Student: How can a nanobody grip a mostly helical surface where greasy side chains lie among charged ones? The site is on heptaprenyl pyrophosphate synthase subunit A from Macrococcus.

The target sequence is: MSFYERFLNDIDQLKKRYPFFEMIQVNQDILAQTKLLDLDDQTKCAILAIDTSMRMQDMVDDSNKDRYVLSTDLLSALFYRYLASPFQQTQYQVLTECVARQNELKQLYSQSNDPVVKEKIDNIFVTPFMA

The starting nanobody is: QVQLQESGGGLVQAGGSLRLSCAASGRAFSLLDMGWFRQAPGKEREFVATVLSLNGSIVYADFVKGRFTLSRDNAKNMVYLQMNSLKPEDTAVYYCGATYGYTLRVTVSSYDYWGQGTQVTVSS

Predicted structure:
Amino acid sequence: MSFYERFLNDIDQLKKRYPFFEMIQVNQDILAQTKLLDLDDQTKCAILAIDTSMRMQDMVDDSNKDRYVLSTDLLSALFYRYLASPFQQTQYQVLTECVARQNELKQLYSQSNDPVVKEKIDNIFVTPFMA
Amino acid sequence: QVQLQESGGGLVQAGGSLRLSCAASGRAFSLLDMGWFRQAPGKEREFVATVLSLNGSIVYADFVKGRFTLSRDNAKNMVYLQMNSLKPEDTAVYYCGATYGYTLRVTVSSYDYWGQGTQVTVSS
């Protein structure tokens, strides 16, 4: 079973347990890059969960707020579950720092419109693990 | 958009010293990793020293540890490389590089903004 099949099975279980849960399509560029990383499957699943959660957070508006806020909270919880089973301190530290830094870069991007900053935002959860 | 301008290169005898300067213009200077890289003829650009924005720490390549000192002046958006005890093998074009950093790792390929370079030549 590939890490992506594992991830989708876990998403199916969230949908069954929480009828309000919804998720956008996993970003296909991030999926392709994540496949190539020299990481275990749980860390790869964690990357998909947090990348998707952070992209959905950017899409919150008045029409979807109740569903998206709860759904992104569930994806973030799943992200931490992947990082805990088993706990890997380095992967945990890198990815949680990436979450904080992405928020800082999003604020910079909103003020500057610098396309280099945009690319860093878009790839932040895979870039630290590339050779 | 970040722009970088190096200065301070030149010709020096072995055992001598030079001080390189890099002026940065742009936004959010405190979020930038900034540092020095060098390229000798026929070689790839290599890391020399950088200051990491994430925690403010300074990282040196193994070959320059103890001879070179990196410093940063955030009020002036400047970084400096004090190079002491220079050797002929330090001869290279020295580039200031910058990136909006988000890890504690240093790789040349992660740097997005570059200056024009300044030549350092160390004669025997």

Tutor: It has to cover the nonpolar groups without leaving buried charges unpartnered. All structures and outcomes here are computed, not measured, so the predicted effects on binding may be mistaken. Numbering is sequential along each chain, with no antibody scheme.

Student: Every mutation is in the nanobody, made on the best design so far, the incumbent. What does Asp112→Glu do in CDR3?

Tutor: The start has no reliable pose, so Asp112 has no assignable partners. The mutant scores about level, and Asp stays. Glu is modelled against target Val116, with a salt bridge to Lys120, but this brings no overall gain.

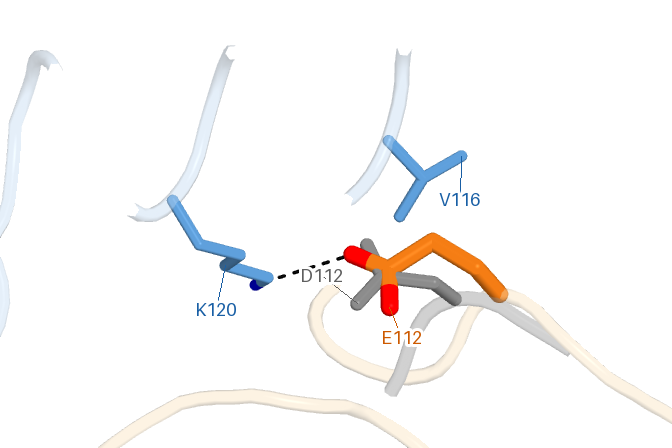
Asp112→Glu beside Val116 and Lys120, with the old side chain gray, the new one orange and target residues blue. Throughout, dashed lines are the polar contacts of just the one model drawn; the text counts only contacts that most of the models share.

Student: And Leu54→Val in CDR2?

Tutor: Leu54 likewise has no defined contacts. The modelled interface improves, making this mutant the incumbent. Val rests against target Glu97, where a shorter side chain may fit more easily.

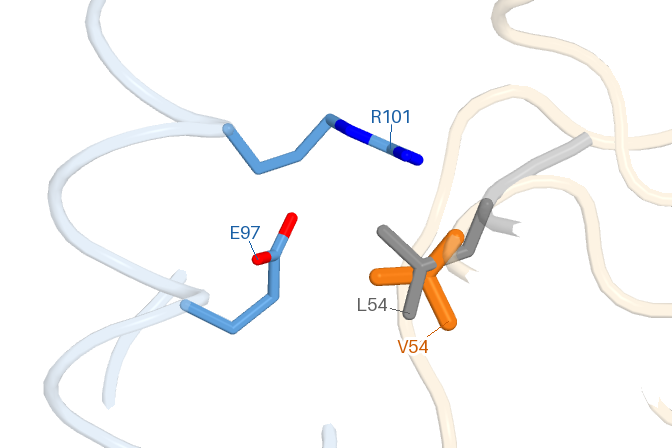
Leu54→Val near target Glu97 and Arg101.

Student: What about its neighbour, Ser53→Ala?

Tutor: Ser53 hydrogen-bonds to target Arg101. The mutant scores much like the incumbent, which stays. Ala only grazes Arg101, so that bond seems dispensable.

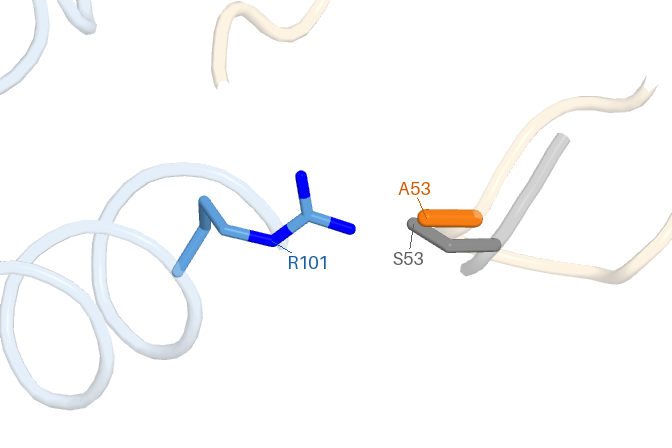
Ser53→Ala beside target Arg101.

Student: How does Tyr100→Trp fare in CDR3?

Tutor: Tyr100 nestles against target Leu105, Leu108 and Val117. With Trp the modelled interface deteriorates sharply, and no dependable pose remains. The larger indole probably overfills this hydrophobic patch.

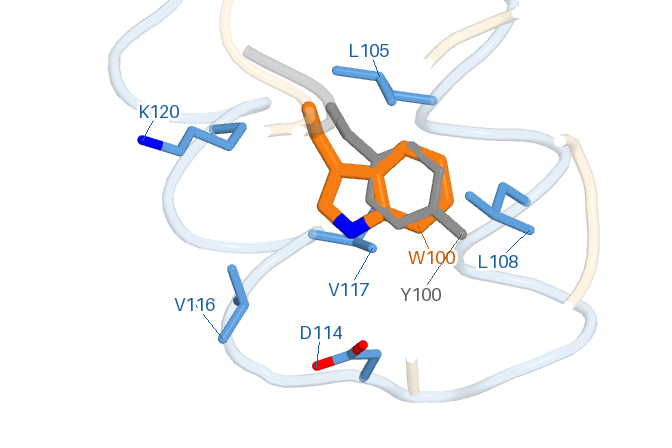
Tyr100→Trp among target Leu105, Leu108, Val117 and nearby residues.

Student: And Ser110→Pro, in the same loop?

Tutor: Ser110 just brushes target Lys120. The mutant scores below the incumbent. Proline's backbone accepts a hydrogen bond from Lys120, but binder Asp112 now lies near target Glu119. Repulsion between those acids may outweigh the new bond.

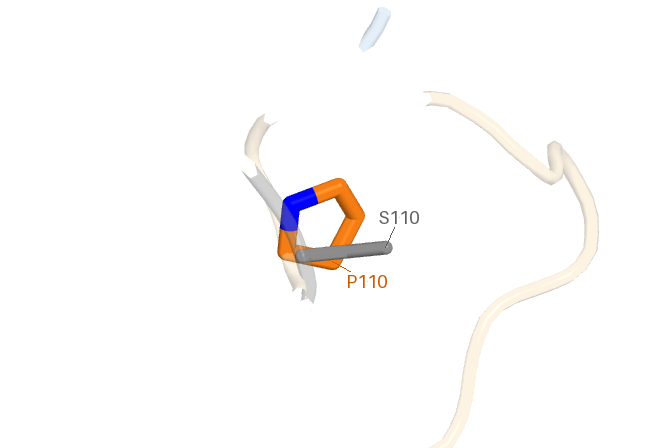
Ser110→Pro, with no target residue close enough to draw.

Student: What happens with Leu104→Asn?

Tutor: Leu104, in CDR3, leans on target Val94 and shares a backbone hydrogen bond with Pro128. The modelled interface deteriorates, and the pose becomes uncertain. A polar amide is presumably a poor cover for valine.

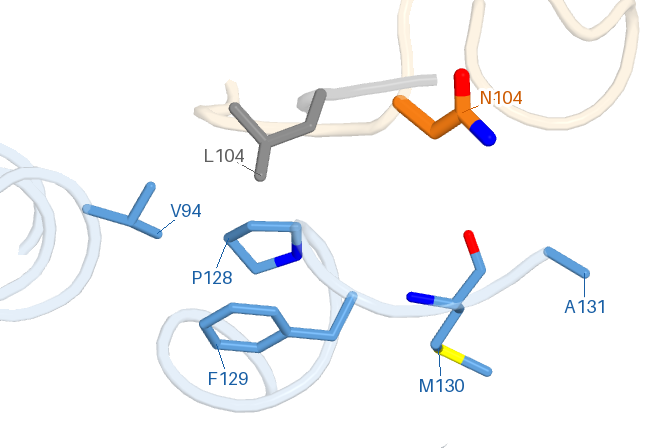
Leu104→Asn laid onto the earlier design's pose, near target Val94, Pro128 and Phe129.

Student: And Tyr113→Trp?

Tutor: This CDR3 tyrosine hydrogen-bonds to target Asp114 and lies against Val116. Trp scores below it, with no trustworthy placement. It remains aromatic, but probably cannot reproduce the hydroxyl's reach to the acid.

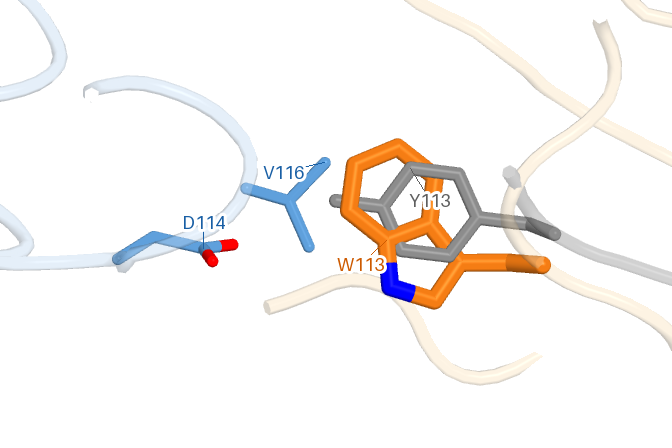
Tyr113→Trp beside target Asp114 and Val116.

Student: What does Arg105→Asn do?

Tutor: Arg105, in CDR3, rests on target Ala131. The modelled interface neither improves nor deteriorates appreciably, so Arg stays. Asn merely skims Met130, suggesting that neither length nor charge matters much here.

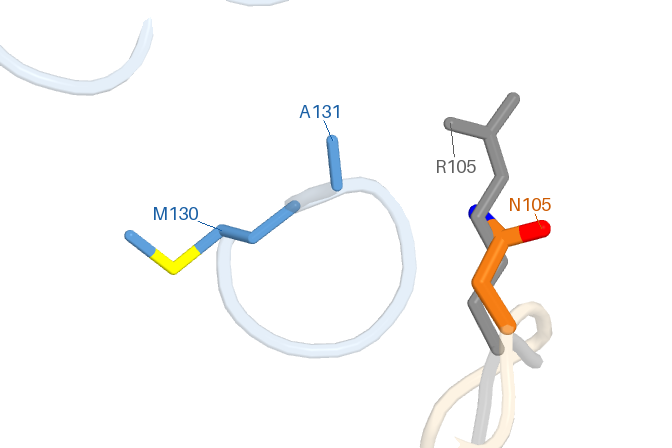
Arg105→Asn near target Met130 and Ala131.

Student: How about Ser53→Ile?

Tutor: Again the starting point is serine's hydrogen bond to target Arg101. This mutant scores below the incumbent. Ile makes only glancing contact with Arg101. Since Ala loses the same bond harmlessly, branched bulk is the likelier problem.

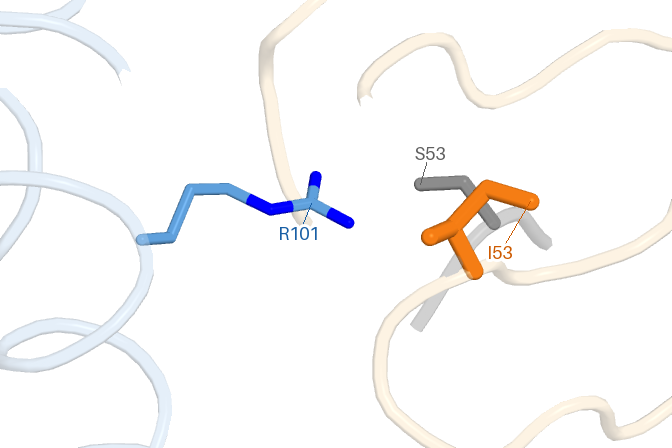
Ser53→Ile beside target Arg101.

Student: And Asp112→Gln?

Tutor: In the incumbent, Asp112 touches target Val116 and forms a salt bridge with Lys120. Gln scores far below it and leaves the pose unresolved. Glu, similar in size to Gln, was tolerated in the starting design, which points to the missing charge.

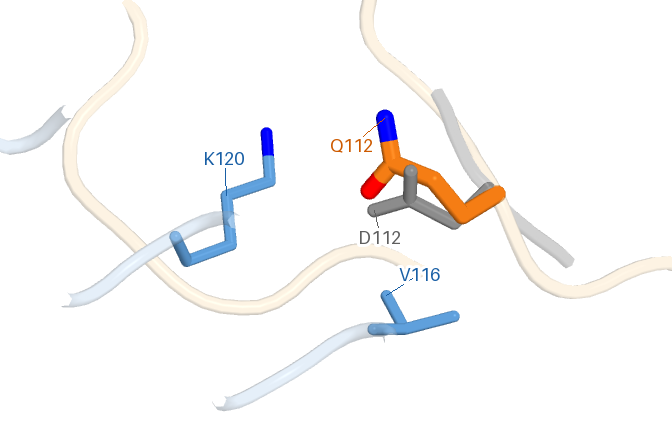
Asp112→Gln beside target Val116 and Lys120.

Student: What if Val54→Leu and Asp112→Ser come together?

Tutor: Val54 contacts target Glu97, while Asp112 meets Val116 and Lys120. The modelled interface deteriorates severely, with no credible pose. Restoring Leu undoes the earlier gain and Ser cannot form a salt bridge, so both may contribute.

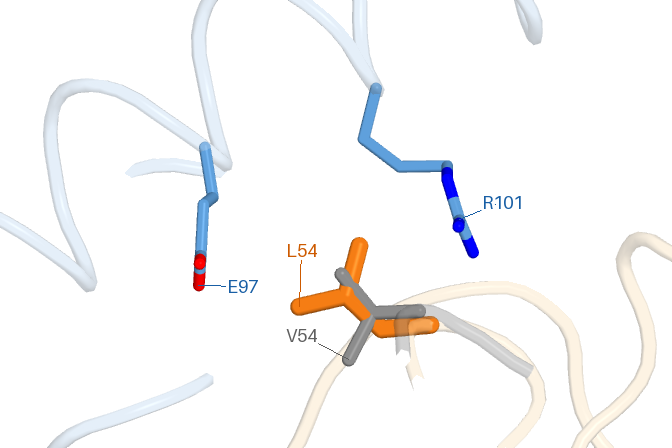
Val54→Leu near target Glu97 and Arg101.

Student: And Arg27→Gln in CDR1 with Gly101→Val in CDR3?

Tutor: Arg27 lies against target Leu108, and Gly101 has only faint contact with target Arg101 and Lys120. The mutant scores above the incumbent and replaces it.

Gln lightly touches Leu108, Gln111 and Ser112, while Val settles against Lys120, Ile124, Thr127 and Pro128. Binder Tyr100 gains a backbone hydrogen bond to Arg101, Thr103 reaches Thr127 and Leu104 reaches Thr90, while Tyr102 loses its packing with Val94, Cys98 and Pro128. Filling space beside the helix plausibly helps, but neither mutation can be credited alone.

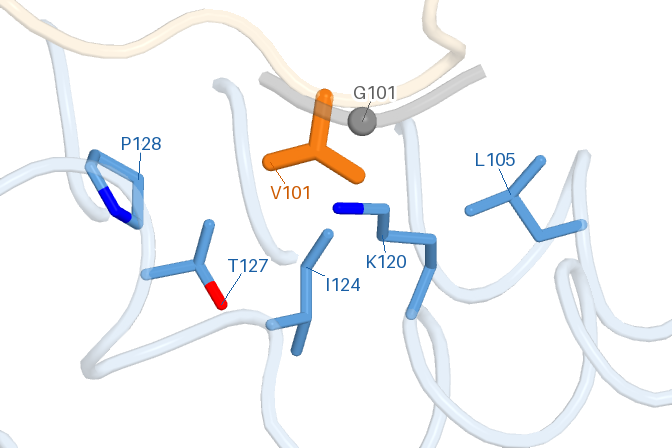
Gly101→Val among target Leu105, Lys120, Ile124, Thr127 and Pro128.

Student: How does Leu104→Ser fare?

Tutor: Leu104 now contacts target Thr90, Val94 and Phe129, and keeps its backbone bond with Pro128. Ser scores far below it, and the nanobody cannot be placed reliably. Like Asn, it could in principle make the backbone bond, so lost hydrophobic packing is the likely cause.

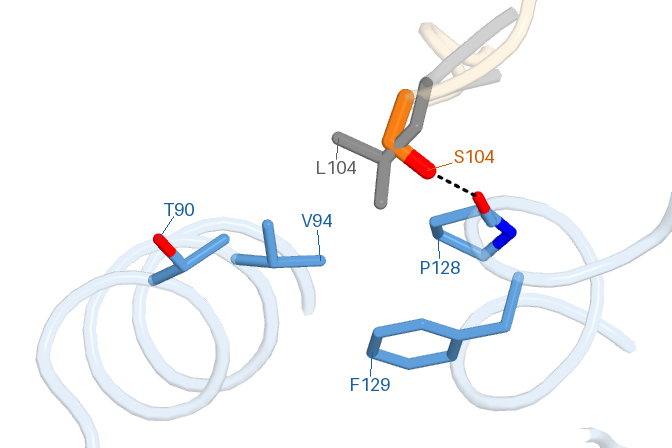
Leu104→Ser near target Thr90, Val94, Pro128 and Phe129.

Student: And Tyr102→Gly?

Tutor: This CDR3 ring now only brushes target Val94, Glu97 and Pro128. The modelled interface improves greatly, and the mutant becomes the incumbent.

Gly itself scarcely meets Thr127 and Pro128. However, binder Thr99 and the backbone of Val101 gain hydrogen bonds to Lys120. Thr103 trades Thr127 for Met130, and Leu104 leaves Thr90. Removing an underused ring, or adding flexibility, may let the loop seat better.

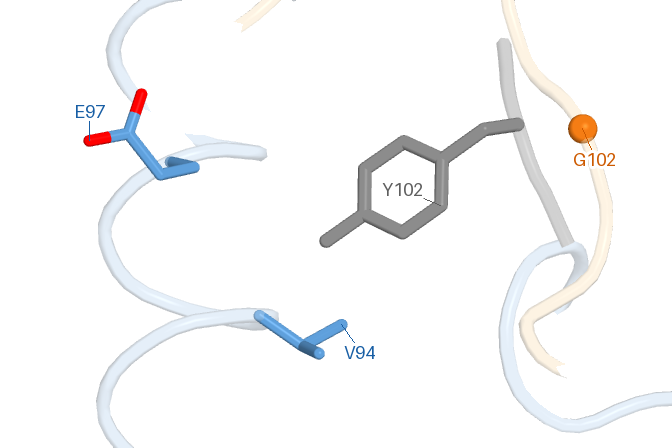
Tyr102→Gly near target Val94 and Glu97.

Student: What about Tyr113→Lys?

Tutor: Tyr113 still bonds to target Asp114 and covers Val116. The mutant scores below the incumbent. Despite the nearby acid, Lys finds no steady partner, perhaps because it is too flexible.

Distant contacts shift too. Binder Leu31 loses its backbone bond to Arg101 and meets target Leu105, while Ser53 bonds to Arg101 through its backbone instead. Val54 leaves Glu97, and Asn55 meets Gln93.

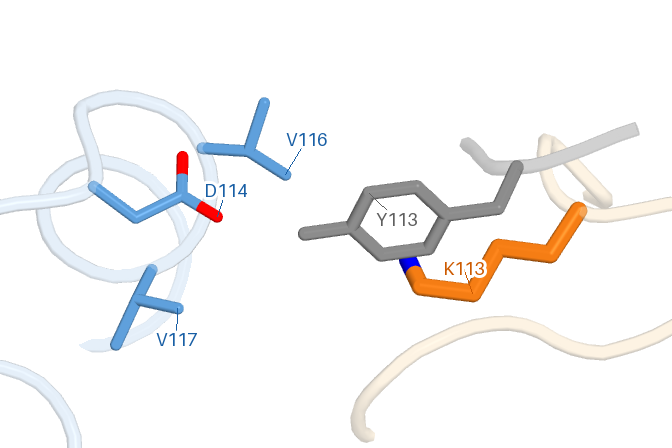
Tyr113→Lys near target Asp114, Val116 and Val117.

Student: And Val101→His?

Tutor: Val101 sits against target Lys120, Ile124, Thr127 and Pro128, with a backbone bond to Lys120. The two score about evenly, so Val stays. His keeps those contacts and adds a hydrogen bond to the backbone of Ile124, while binder Leu104 gains packing with Pro128. The cost of burying a polar ring may offset these additions.

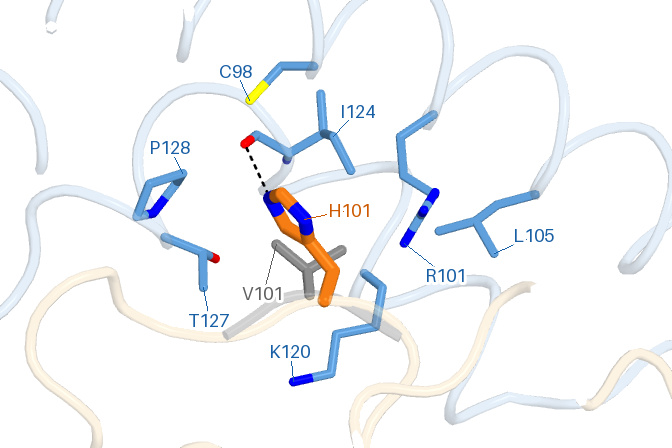
Val101→His among target Lys120, Ile124, Thr127, Pro128 and their neighbours.

Student: Which design comes out best overall?

Tutor: The one carrying Arg27→Gln, Leu54→Val, Gly101→Val and Tyr102→Gly. It scores far above the start, and its interface is confidently predicted.

Its sequence is: QVQLQESGGGLVQAGGSLRLSCAASGQAFSLLDMGWFRQAPGKEREFVATVLSVNGSIVYADFVKGRFTLSRDNAKNMVYLQMNSLKPEDTAVYYCGATYVGTLRVTVSSYDYWGQGTQVTVSS

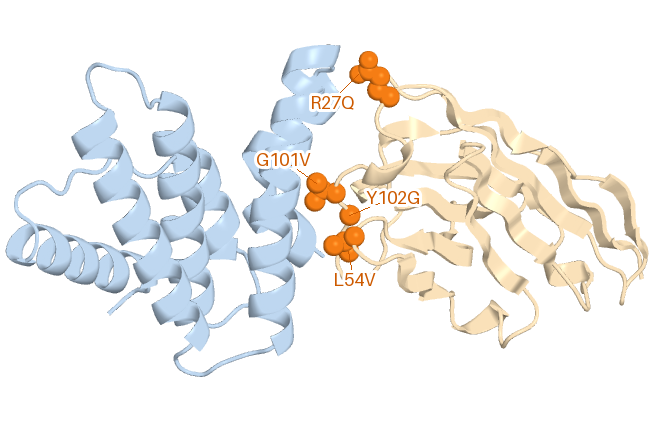
The final complex, with the target pale blue, the binder pale orange and side chains that differ from the start as orange spheres.

Student: So what does this target want from a binder?

Tutor: The predictions favor an interface carried mainly by CDR3. Two nonpolar patches want fitted side chains: Tyr100 on target Leu105, Leu108 and Val117, and Leu104 on Val94 and Phe129. Between them along the loop, Val or His at 101 covers Ile124 and its neighbours, and Gly suits 102.

Target Lys120 is a polar hub, favoring an acid at binder 112 and bonding to Thr99 and the backbones of Val101 and Ser110. Tyr113 serves both Asp114 and Val116. Target Arg101 bonds to Ser53 and the backbones of Leu31 and Tyr100. In CDR2, the predictions favor a small residue at 53 and Val at 54, against Glu97.

They disfavor Trp at 100, Trp or Lys at 113, polar residues at 104, a neutral residue at 112, branched bulk at 53 and Pro at 110.